# Minibinder variants against the FAD-binding domain of bovine xanthine dehydrogenase/oxidase

Target, the FAD-binding PCMH-type domain of Bos taurus xanthine dehydrogenase/oxidase: FEGERVTWIQASTLKELLDLKAQHPEAKLVVGNTEIGIEMKFKNQLFPMIICPAWIPELNAVEHGPEGISFGAACALSSVEKTLLEAVAKLPTQKTEVFRGVLEQLRWFAGKQVKSVASLGGNIITASPISDLNPVFMASGTKLTIVSRGTRRTVPMDHTFFPSYRKTLLGPEEILLSIEIPYSRE

Starting minibinder: SERERSYRSLYRLVRRATGGDQGLFDDFNEIMKDFAVGFEMSDEDWRRLLIRFTRVFRRVMRKFLRRQRAQQ

Modelled complex:
Amino acid sequence: FEGERVTWIQASTLKELLDLKAQHPEAKLVVGNTEIGIEMKFKNQLFPMIICPAWIPELNAVEHGPEGISFGAACALSSVEKTLLEAVAKLPTQKTEVFRGVLEQLRWFAGKQVKSVASLGGNIITASPISDLNPVFMASGTKLTIVSRGTRRTVPMDHTFFPSYRKTLLGPEEILLSIEIPYSRE
Amino acid sequence: SERERSYRSLYRLVRRATGGDQGLFDDFNEIMKDFAVGFEMSDEDWRRLLIRFTRVFRRVMRKFLRRQRAQQ
């Protein structure tokens, strides 16, 4: 294993991150302080570039809007869980059905330590469309905001986000910025 | 089954939601069998599978939430 090197770059602003992704579309985003490497073995690549976006404010934002609660993609699953528990406690029951579905899946997720370092966005992108939280998101009309240098788009979390086996709608220069988990409707 | 172990949290929710509704569970399980060979699917068949999964899972979620309220 000697001689393998990984280039790590800390991005502190969204602009820096998007410029880096435009220059290095092959770079991987890692969210978490220690262990959430989404490291893939590339048989012909020994020195991957990793961009660390965890300190970017937009990626950690939590916004309570009229249609639901929006989470930045770098938000830890434990932060999502805490926010949804608080919302369930405060809001009318009929508005929180999606939140309670997400909370049920989080209940059986890996231990509390994994939830504190795993990001919402990382889980969405790396999980199968039928595993983890993705089934609840697809069933509920969750909205995703996707950005690159110069573009911003909002798409539904449905079959169009997973156009083929093991692929998402994200282009090579795009990142997942935020996820809006909707209030439920009858 | 090995499939159930691989998707443990999802199957746990589905089993709790479907209880005595074997038909809904069987529908869900057939979708999971098809998903196991997803790497061989055309993009069109993959799309149809995900649309079908979403419809079935919405029913599962509605049953889960109804049963959760009944236990309160």
């Amino acid at each position: 294993f000697e001689g393998e090197r990984v280039t790590w770059i800390q991005a502190s602003t969204l602009k820096e991150l998007l410029d880096l992704k435009a220059q290095h579309p092959e770079a991987k985003l890692v969210v978490g302080n220690t262990e959430i490497g989404i490291e893939m073995k590339f048989k012909n690549q020994l020195f991957p570039m990793i961009i660390c976006p965890a300190w970017i404010p937009e990626l950690n934002a939590v916004e309570h809007g009229p249609e639901g609660i929006s989470f930045g993609a770098a938000c830890a699953l434990s932060s999502v869980e805490k926010t949804l528990l608080e919302a369930v406690a405060k809001l009318p029951t009929q508005k929180t059905e999606v939140f309670r579905g997400v909370l049920e899946q989080l209940r059986w997720f890996a231990g509390k330590q994994v939830k504190s370092v795993a990001s919402l966005g990382g889980n969405i992108i790396t999980a199968s469309p039928i595993s983890d939280l993705n089934p609840v998101f697809m069933a509920s009309g969750t909205k995703l905001t996707i950005v690159s240098r110069g573009t911003r788009r909002t798409v539904p979390m449905d079959h169009t986000f997973f156009p083929s086996y093991r692929k998402t709608l994200l282009g090579p220069e795009e990142i997942l910025l935020s996820i809006e988990i909707p209030y439920s409707r009858e | 089954s090995e499939r159930e172990r691989s998707y443990r949290s999802l199957y746990r929710l589905v089993r709790r939601a479907t209880g005595g509704d074997q038909g809904l569970f069987d529908d869900f399980n057939e979708i999971m069998k098809d998903f196991a060979v997803g790497f061989e699917m055309s993009d069109e068949d993959w799309r149809r599978l995900l649309i079908r999964f979403t419809r079935v899972f919405r029913r599962v979620m509605r049953k889960f939430l109804r049963r959760q309220r009944a236990q309160q």

All structures and binding changes described here were predicted by computation, not observed in experiments.

## D43I+T54W+R58V

In the binder's third helix, Asp43 grazed target Pro163 and Ser164, Thr54 grazed Met138 and Ala139, and Arg58 lay against Ala139, hydrogen-bonding to its backbone. The variant was predicted to bind far less avidly than the starting design, which remained the baseline. It could not be placed reliably on the target. Crowding by tryptophan or loss of the arginine's hydrogen bond may have contributed.

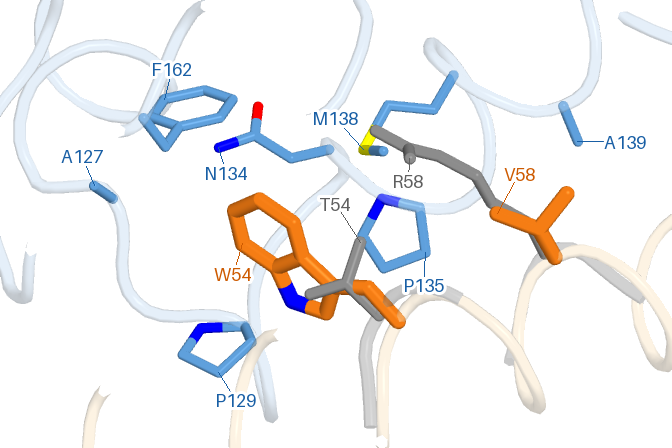
T54W+R58V, with old side chains in gray, new ones in orange and target residues, including Met138 and Ala139, in blue. Here and below, any dashes link polar atoms that lie close in one sampled model; the text goes by what most predictions agree on, which may be fewer bonds.

## G38A+I51R+F57M+F64M

Binder Gly38, in helix 2, just reached target Tyr165. In helix 3, Ile51 met target His159, Phe57 met Pro135 and Val136, and Phe64 met Glu104. These replacements left predicted affinity essentially unaltered and were not kept. Ala38 rested on Tyr165 and Arg51 on His159, while both methionines only brushed the target, so small gains and losses may have cancelled.

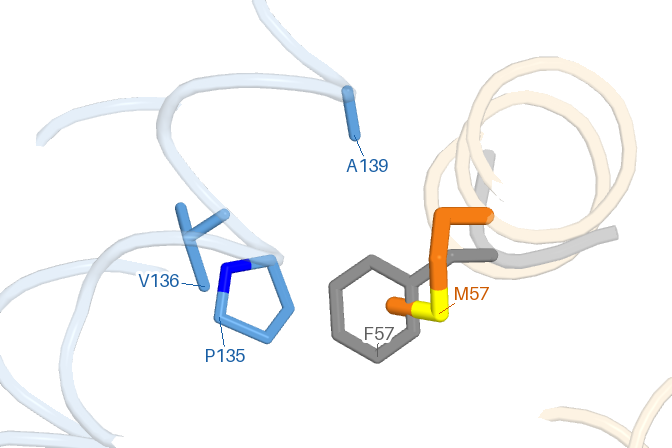
F57M beside target Pro135, Val136 and Ala139.

## R16Y+G38F+F64V

Arg16, in binder helix 1, formed a salt bridge with target Glu104 near the like-charged Arg107. Binder Phe64 also touched Glu104, and Gly38 skimmed target Tyr165. Computed binding worsened greatly, and the baseline stood. No dependable complex emerged, possibly because both partners of Glu104 changed or because a ring did not fit in place of glycine.

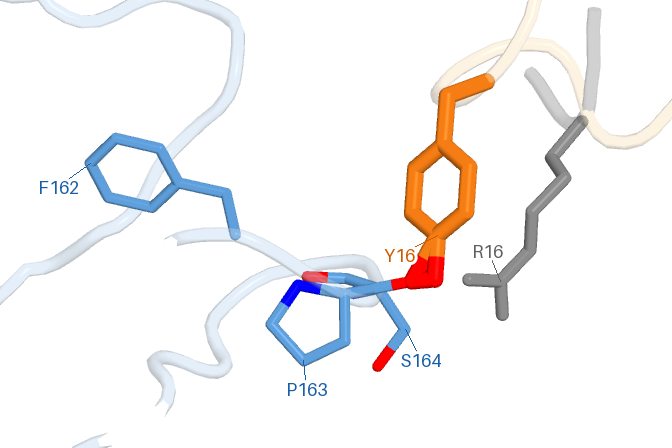
R16Y with target Phe162, Pro163 and Ser164, the old binder overlaid on the new pose.

## R16H+F53M+M61V+L65K

Besides the salt-bridging Arg16, this candidate changed three residues in binder helix 3. Phe53 covered target Ile130 and Pro135, Met61 grazed Gly101 and Val136, and Leu65 lay along Glu97 and Arg100. Predicted binding dropped sharply, and nothing was carried forward. With the binder's placement uncertain, the contacts could not show which replacement mattered.

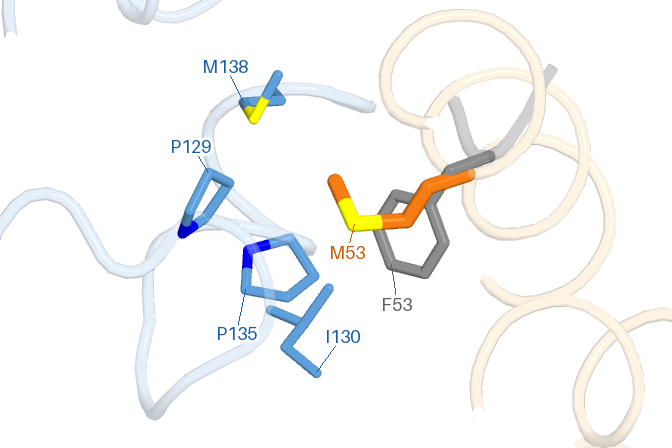
F53M among target Pro129, Ile130, Pro135 and Met138.

## W46I+I51N+L65R

Trp46, in binder helix 3, nestled against target Pro129, Ser164 and Tyr165 and hydrogen-bonded to the Phe162 backbone. Binder Ile51 touched target His159, and Leu65 touched Glu97 and Arg100. In the model, this looked like a much worse binder than the baseline and was set aside. It had no well-defined bound position. Isoleucine lacks tryptophan's broad ring and side-chain hydrogen-bond donor, a plausible cost that was never tested alone.

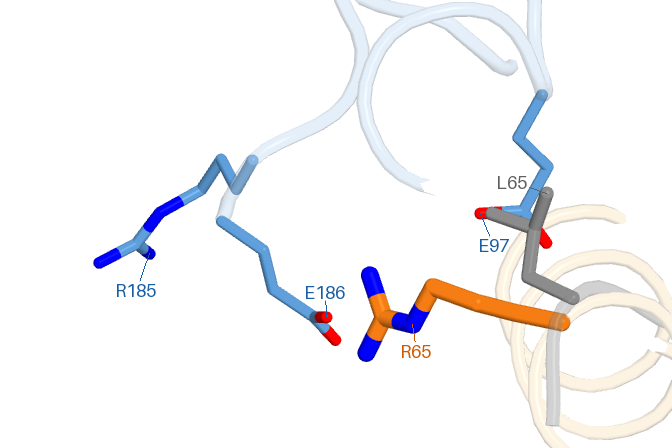
L65R with target Glu97, Arg185 and Glu186, the old binder overlaid on the new pose.

## L13T+F39M+R47L+T54L

These replacements spanned all three binder helices. Leu13 contacted target Glu104 and Gln105, Phe39 contacted Tyr165, Arg47 leaned on His159, and Thr54 lay at the edge of Met138 and Ala139. The variant was expected to bind much less avidly than the baseline, which stayed. No trustworthy arrangement was found, although threonine, being short and a poor helix former, may have served badly at position 13.

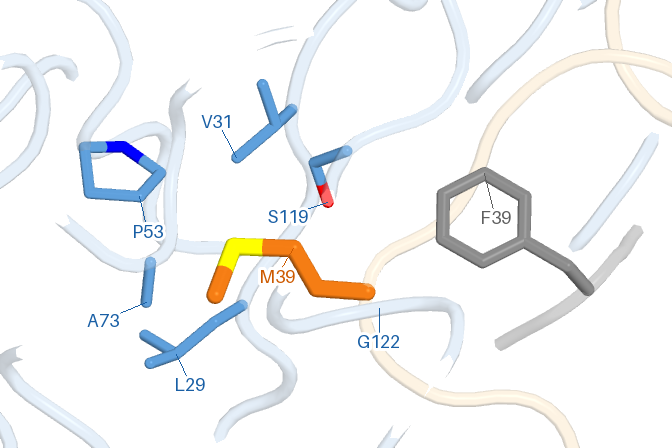
F39M with target Leu29, Val31 and Pro53, the old binder overlaid on the new pose.

## Y7F+F39E

Tyr7, in binder helix 1, rested on target Ile130 and Ser131, and Phe39, in helix 2, on Tyr165. The change made little difference to computed affinity and was not adopted. Phe7 still met Ile130 and Glu39 still met Tyr165, suggesting that neither the hydroxyl at position 7 nor the ring at 39 was essential.

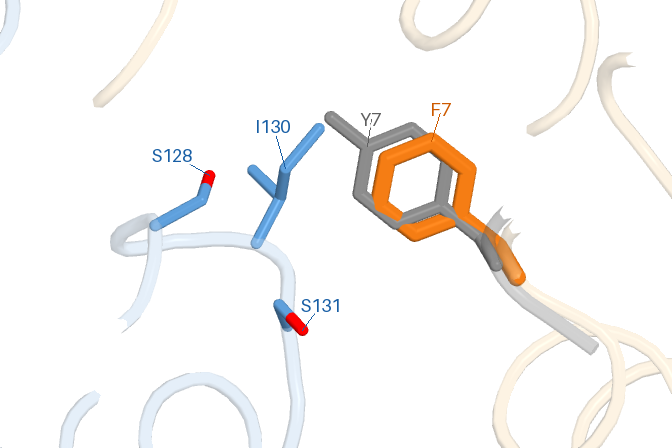
Y7F near target Ser128, Ile130 and Ser131.

## I51R+F57M+F64M

Along binder helix 3, Ile51 faced target His159, Phe57 faced Pro135 and Val136, and Phe64 faced Glu104. With all three replaced, predicted binding held, leaving the baseline unchanged. Arg51 added a hydrogen bond to His159, Met57 touched target Pro135 and Ala139, and Met64 reached Glu97. Flexible methionines apparently stood in adequately for the rings.

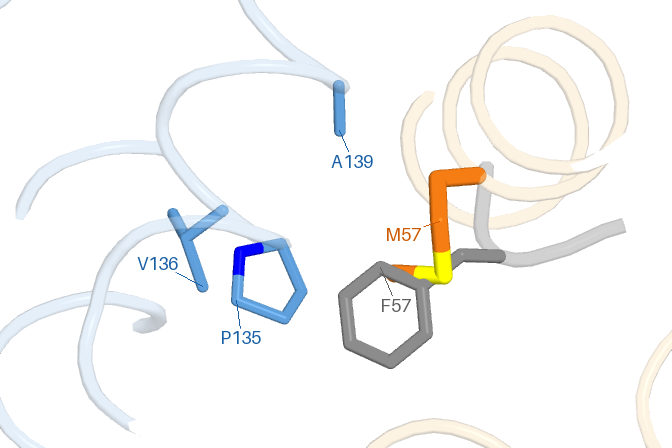
F57M against target Pro135, Val136 and Ala139.

## L13F+F39E+L65I

Binder Leu13 sat against Glu104 and Gln105 on a helical stretch of the target, with Leu65 against nearby Glu97 and Arg100. Binder Phe39 met target Tyr165. Predicted binding rose, and this candidate became the baseline.

Phe13 kept leucine's partners and also reached target Gly101, where the absence of a side chain plausibly left room for a ring. Glu39 retained Tyr165, and Ile65 only Glu97. Elsewhere, binder Ser6 gained a hydrogen bond to target Ser131, while Arg58 lost its bond to Ala139. Since F39E had appeared in a neutral pair, positions 13 and 65 seemed the likelier contributors, but neither was isolated.

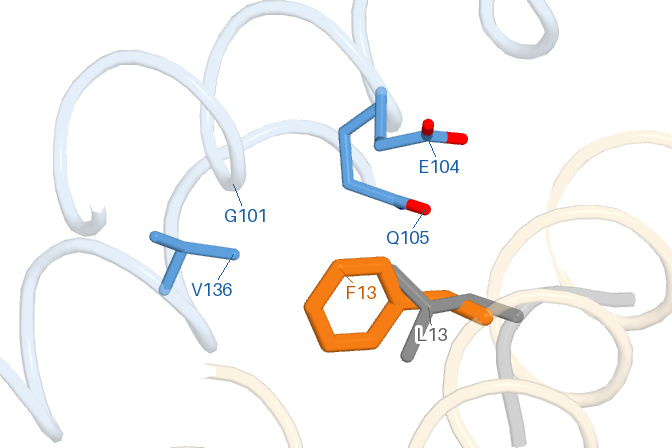
L13F with target Gly101, Glu104, Gln105 and Val136.

## S9N+M32W+G38A+I51R

Binder Ser9, in helix 1, touched target Trp108, and Met32, in helix 2, touched Ile130. Gly38 lay just within reach of target Tyr165, and Ile51 met His159. As modelled, the variant looked neither better nor worse than the baseline and was not retained. Asn9 made only glancing contact, Trp32 stayed on Ile130, Ala38 settled on Tyr165, and Arg51 hydrogen-bonded to His159. Position 32 seemed to tolerate extra bulk.

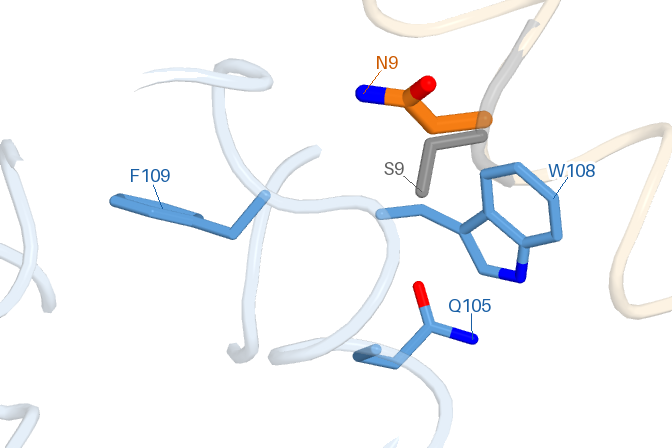
S9N near target Gln105, Trp108 and Phe109.

## S9N+F64M+Q68R

In the baseline, binder Ser9 met target Trp108, while late in helix 3 Phe64 covered target Arg100 and Gly101 and Gln68 touched Glu97. This variant was predicted to bind about as well, so the baseline remained. Asn9 hydrogen-bonded to the target backbone at Trp108 and Phe109, and Met64 kept Gly101. Arg68 formed a salt bridge with Glu97 but approached Arg100, whose positive charge may have offset the benefit.

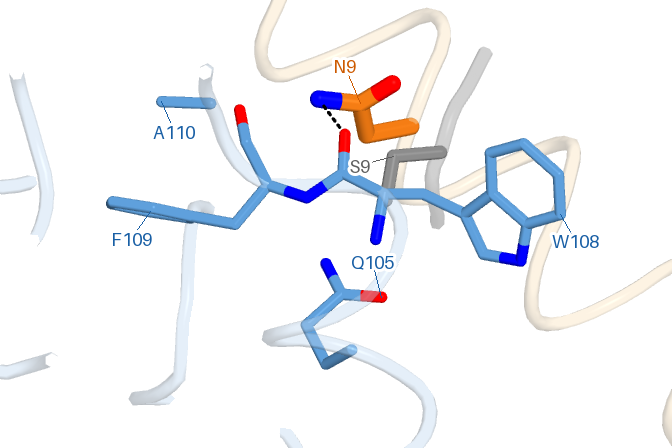
S9N beside target Trp108, Phe109 and Ala110.

## L50M+F57M+F64L

Leu50, in binder helix 3, sat among target Pro129, Met138, His159 and Phe162. Phe57 covered target Pro135, Val136 and Ala139, and Phe64 covered Arg100 and Gly101. The replacements scarcely altered expected affinity and were not kept. Met50 preserved leucine's contacts, Met57 gave up Val136, and Leu64 had no consistent partner, suggesting that the packing at 64 was dispensable here.

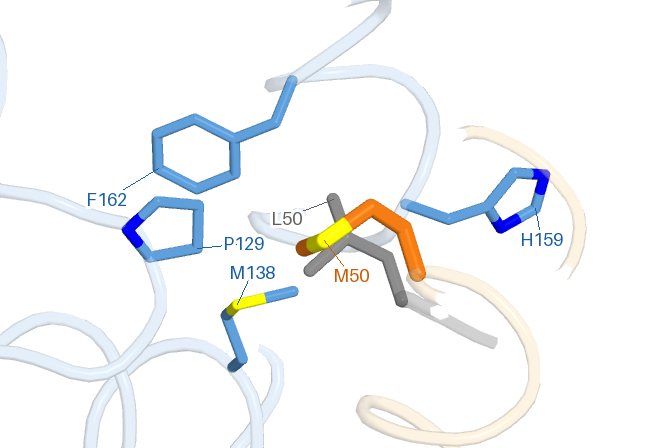
L50M among target Pro129, Met138, His159 and Phe162.

## S6D+L50M+T54V+F57M

Ser6, in binder helix 1, hydrogen-bonded to target Ser131 and Asp132. Binder Leu50 occupied the site around target Met138, which Thr54 only brushed, and Phe57 covered Pro135, Val136 and Ala139. Computed binding improved slightly, and all four replacements entered the baseline.

Val54 pressed against target Met138 and His159, Met50 filled the same site as leucine, Met57 kept only Pro135, and Asp6 made no lasting contact. Exchanging threonine's hydroxyl for a methyl may have suited this largely nonpolar patch, though valine's share was not separated from the rest.

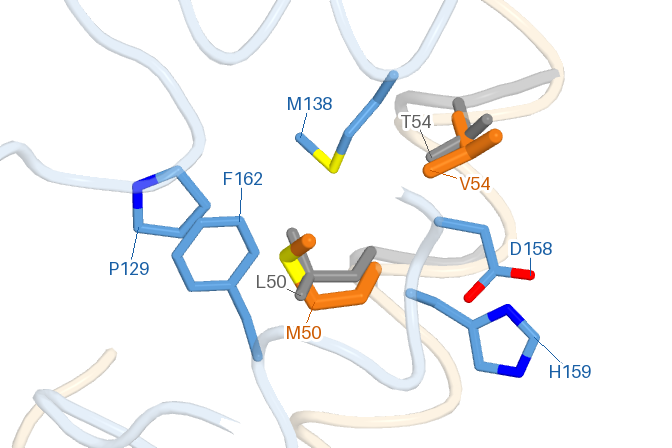
L50M+T54V with target Pro129, Met138, His159 and Phe162.

## G38A+I51R+Q71R+Q72R

Binder Gly38 skimmed target Tyr165, and Ile51 met His159. At the binder's C-terminus, Gln71 had no regular partner and Gln72 hydrogen-bonded to target Thr93. Predicted binding stayed level, and the baseline was kept. Ala38 touched Tyr165, while the arginines largely repeated their predecessors' roles, so the added charge apparently found little use.

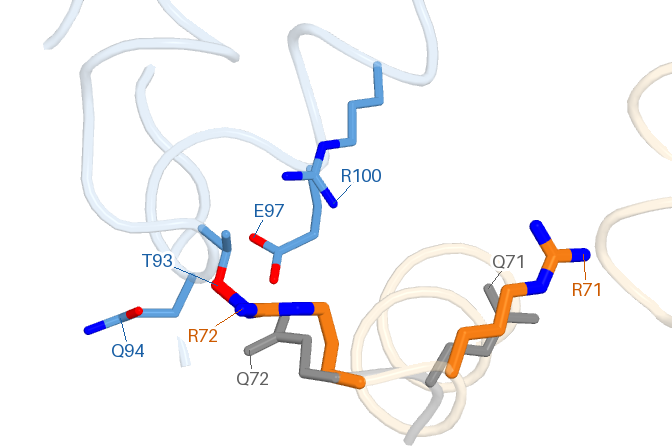
Q71R+Q72R near target Thr93, Gln94, Glu97 and Arg100.

## Y7W+M50Y+F64K+R69W

Binder Tyr7 lay on target Ile130 and Ser131, Met50 filled the Met138 site, and Phe64 spanned Arg100, Gly101 and Glu104. Arg69, late in binder helix 3, formed a salt bridge with target Glu97 and hydrogen bonds to the Gln94 and Arg185 backbones. The variant looked like a worse binder in the prediction and was dropped.

Trp7 kept Ile130, Tyr50 additionally reached it, and Lys64 paired with Glu97 and Glu104. However, Trp69 could not form arginine's salt bridge, and binder Trp46 lost its hydrogen bond to target Phe162. The larger rings may have disturbed the fit.

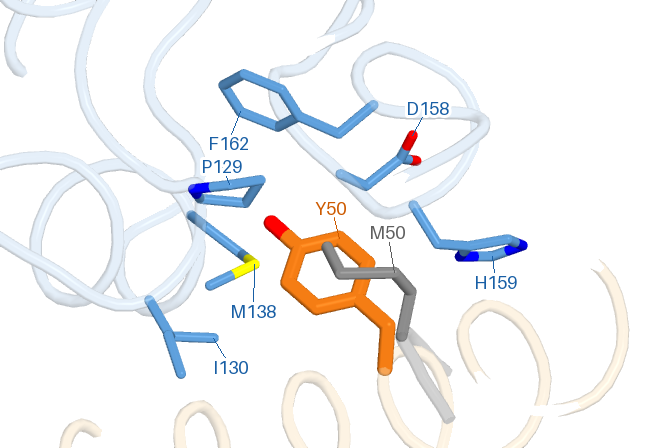
M50Y among target Pro129, Ile130, Met138, His159 and Phe162.

## R3F+G38A

Arg3, early in binder helix 1, made only fleeting contact with target Ile130, as Gly38 did with Tyr165. The variant was expected to bind slightly more avidly than the baseline and replaced it.

Phe3 now lay against Ile130 and Ala38 against Tyr165. Binder Asp6 gained a hydrogen bond to target Ser131, while Tyr7 left that loop. Added nonpolar contact probably helped. Earlier combinations containing G38A had been neutral, which hinted at a role for Phe3 without establishing it.

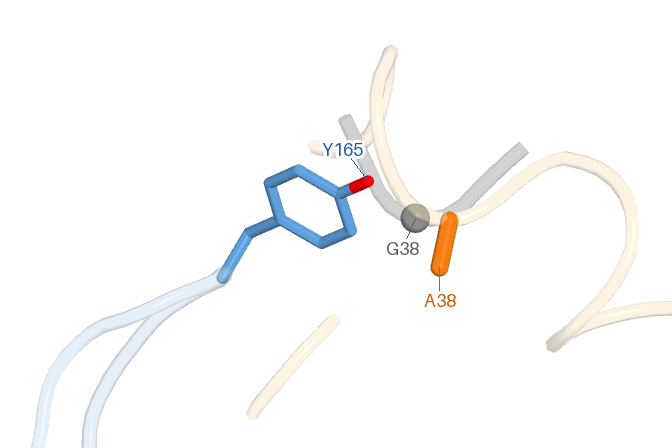
G38A beside target Tyr165.

## L10W+R12Y+F53M

In binder helix 1, Leu10 touched target Pro135 and Arg12 lay along Trp108. Binder Phe53 covered target Ile130, Pro135 and Met138. The change decreased predicted affinity, and the baseline stood.

Trp10 spread across target Gln105, Ser131, Asp132, Pro135 and Val136, hydrogen-bonding to the Asp132 backbone. Meanwhile, binder Tyr12 came away from the target, Met53 traded Pro135 for Pro129, and Phe3 lost Ile130. The tryptophan's contacts apparently could not make up for the packing lost around it.

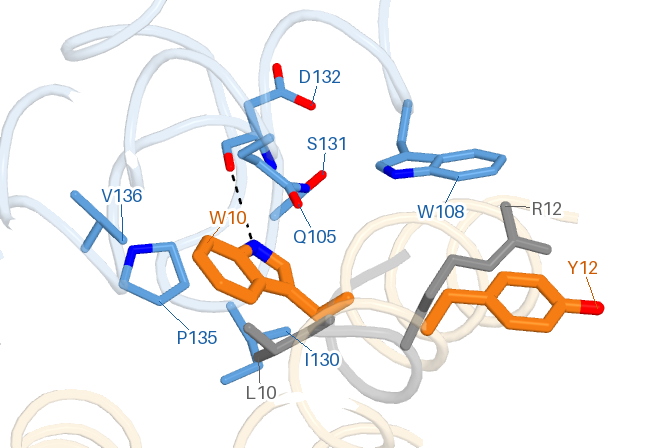
L10W+R12Y with target Gln105, Trp108, Asp132 and Pro135.

## R3F+S6D+L13F+G38A+F39E+L50M+T54V+F57M+L65I

The last baseline was the best design overall and was predicted to bind far better than the start, with a confidently modelled interface.

Final sequence: SEFERDYRSLYRFVRRATGGDQGLFDDFNEIMKDFAVAEEMSDEDWRRLMIRFVRVMRRVMRKFIRRQRAQQ

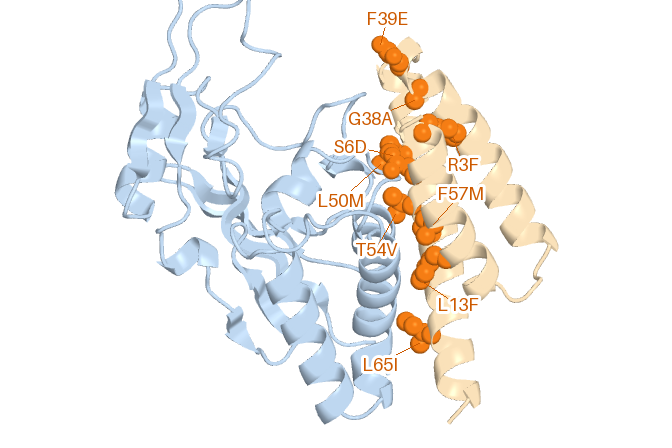
The whole final complex, with the target in pale blue, the binder in pale orange and side chains that differ from the start as orange spheres.

The predictions favored nonpolar coverage of the target's loops and the helical patch around Met138. Binder Trp46 supplied a broad ring and a hydrogen bond to the target backbone, supported by leucine or methionine at 50, phenylalanine at 53 and a compact valine at 54. Binder Phe3, Met32 and Phe35 surrounded target Ile130, Leu10 met Pro135, and a small alanine at 38 fitted against Tyr165.

Along the target's helical face, they favored a binder ring at 13 over Gly101, isoleucine at 65, Arg12 along Trp108, and positive side chains at 16 and 69 opposite Glu104 and Glu97. Binder positions 39, 51, 57 and 64 were more permissive, accepting glutamate at 39, arginine at 51 and methionine at the last two.

The predictions disfavored combinations that removed binder Arg16, Trp46, Phe53, Arg58 or Arg69, or put bulkier residues at 10, 50 or 54, although each such replacement came with others. Extra hydrogen bonds and salt bridges did not reliably raise computed affinity, so the better prospect appeared to be modest additions of nonpolar contact around the existing anchors.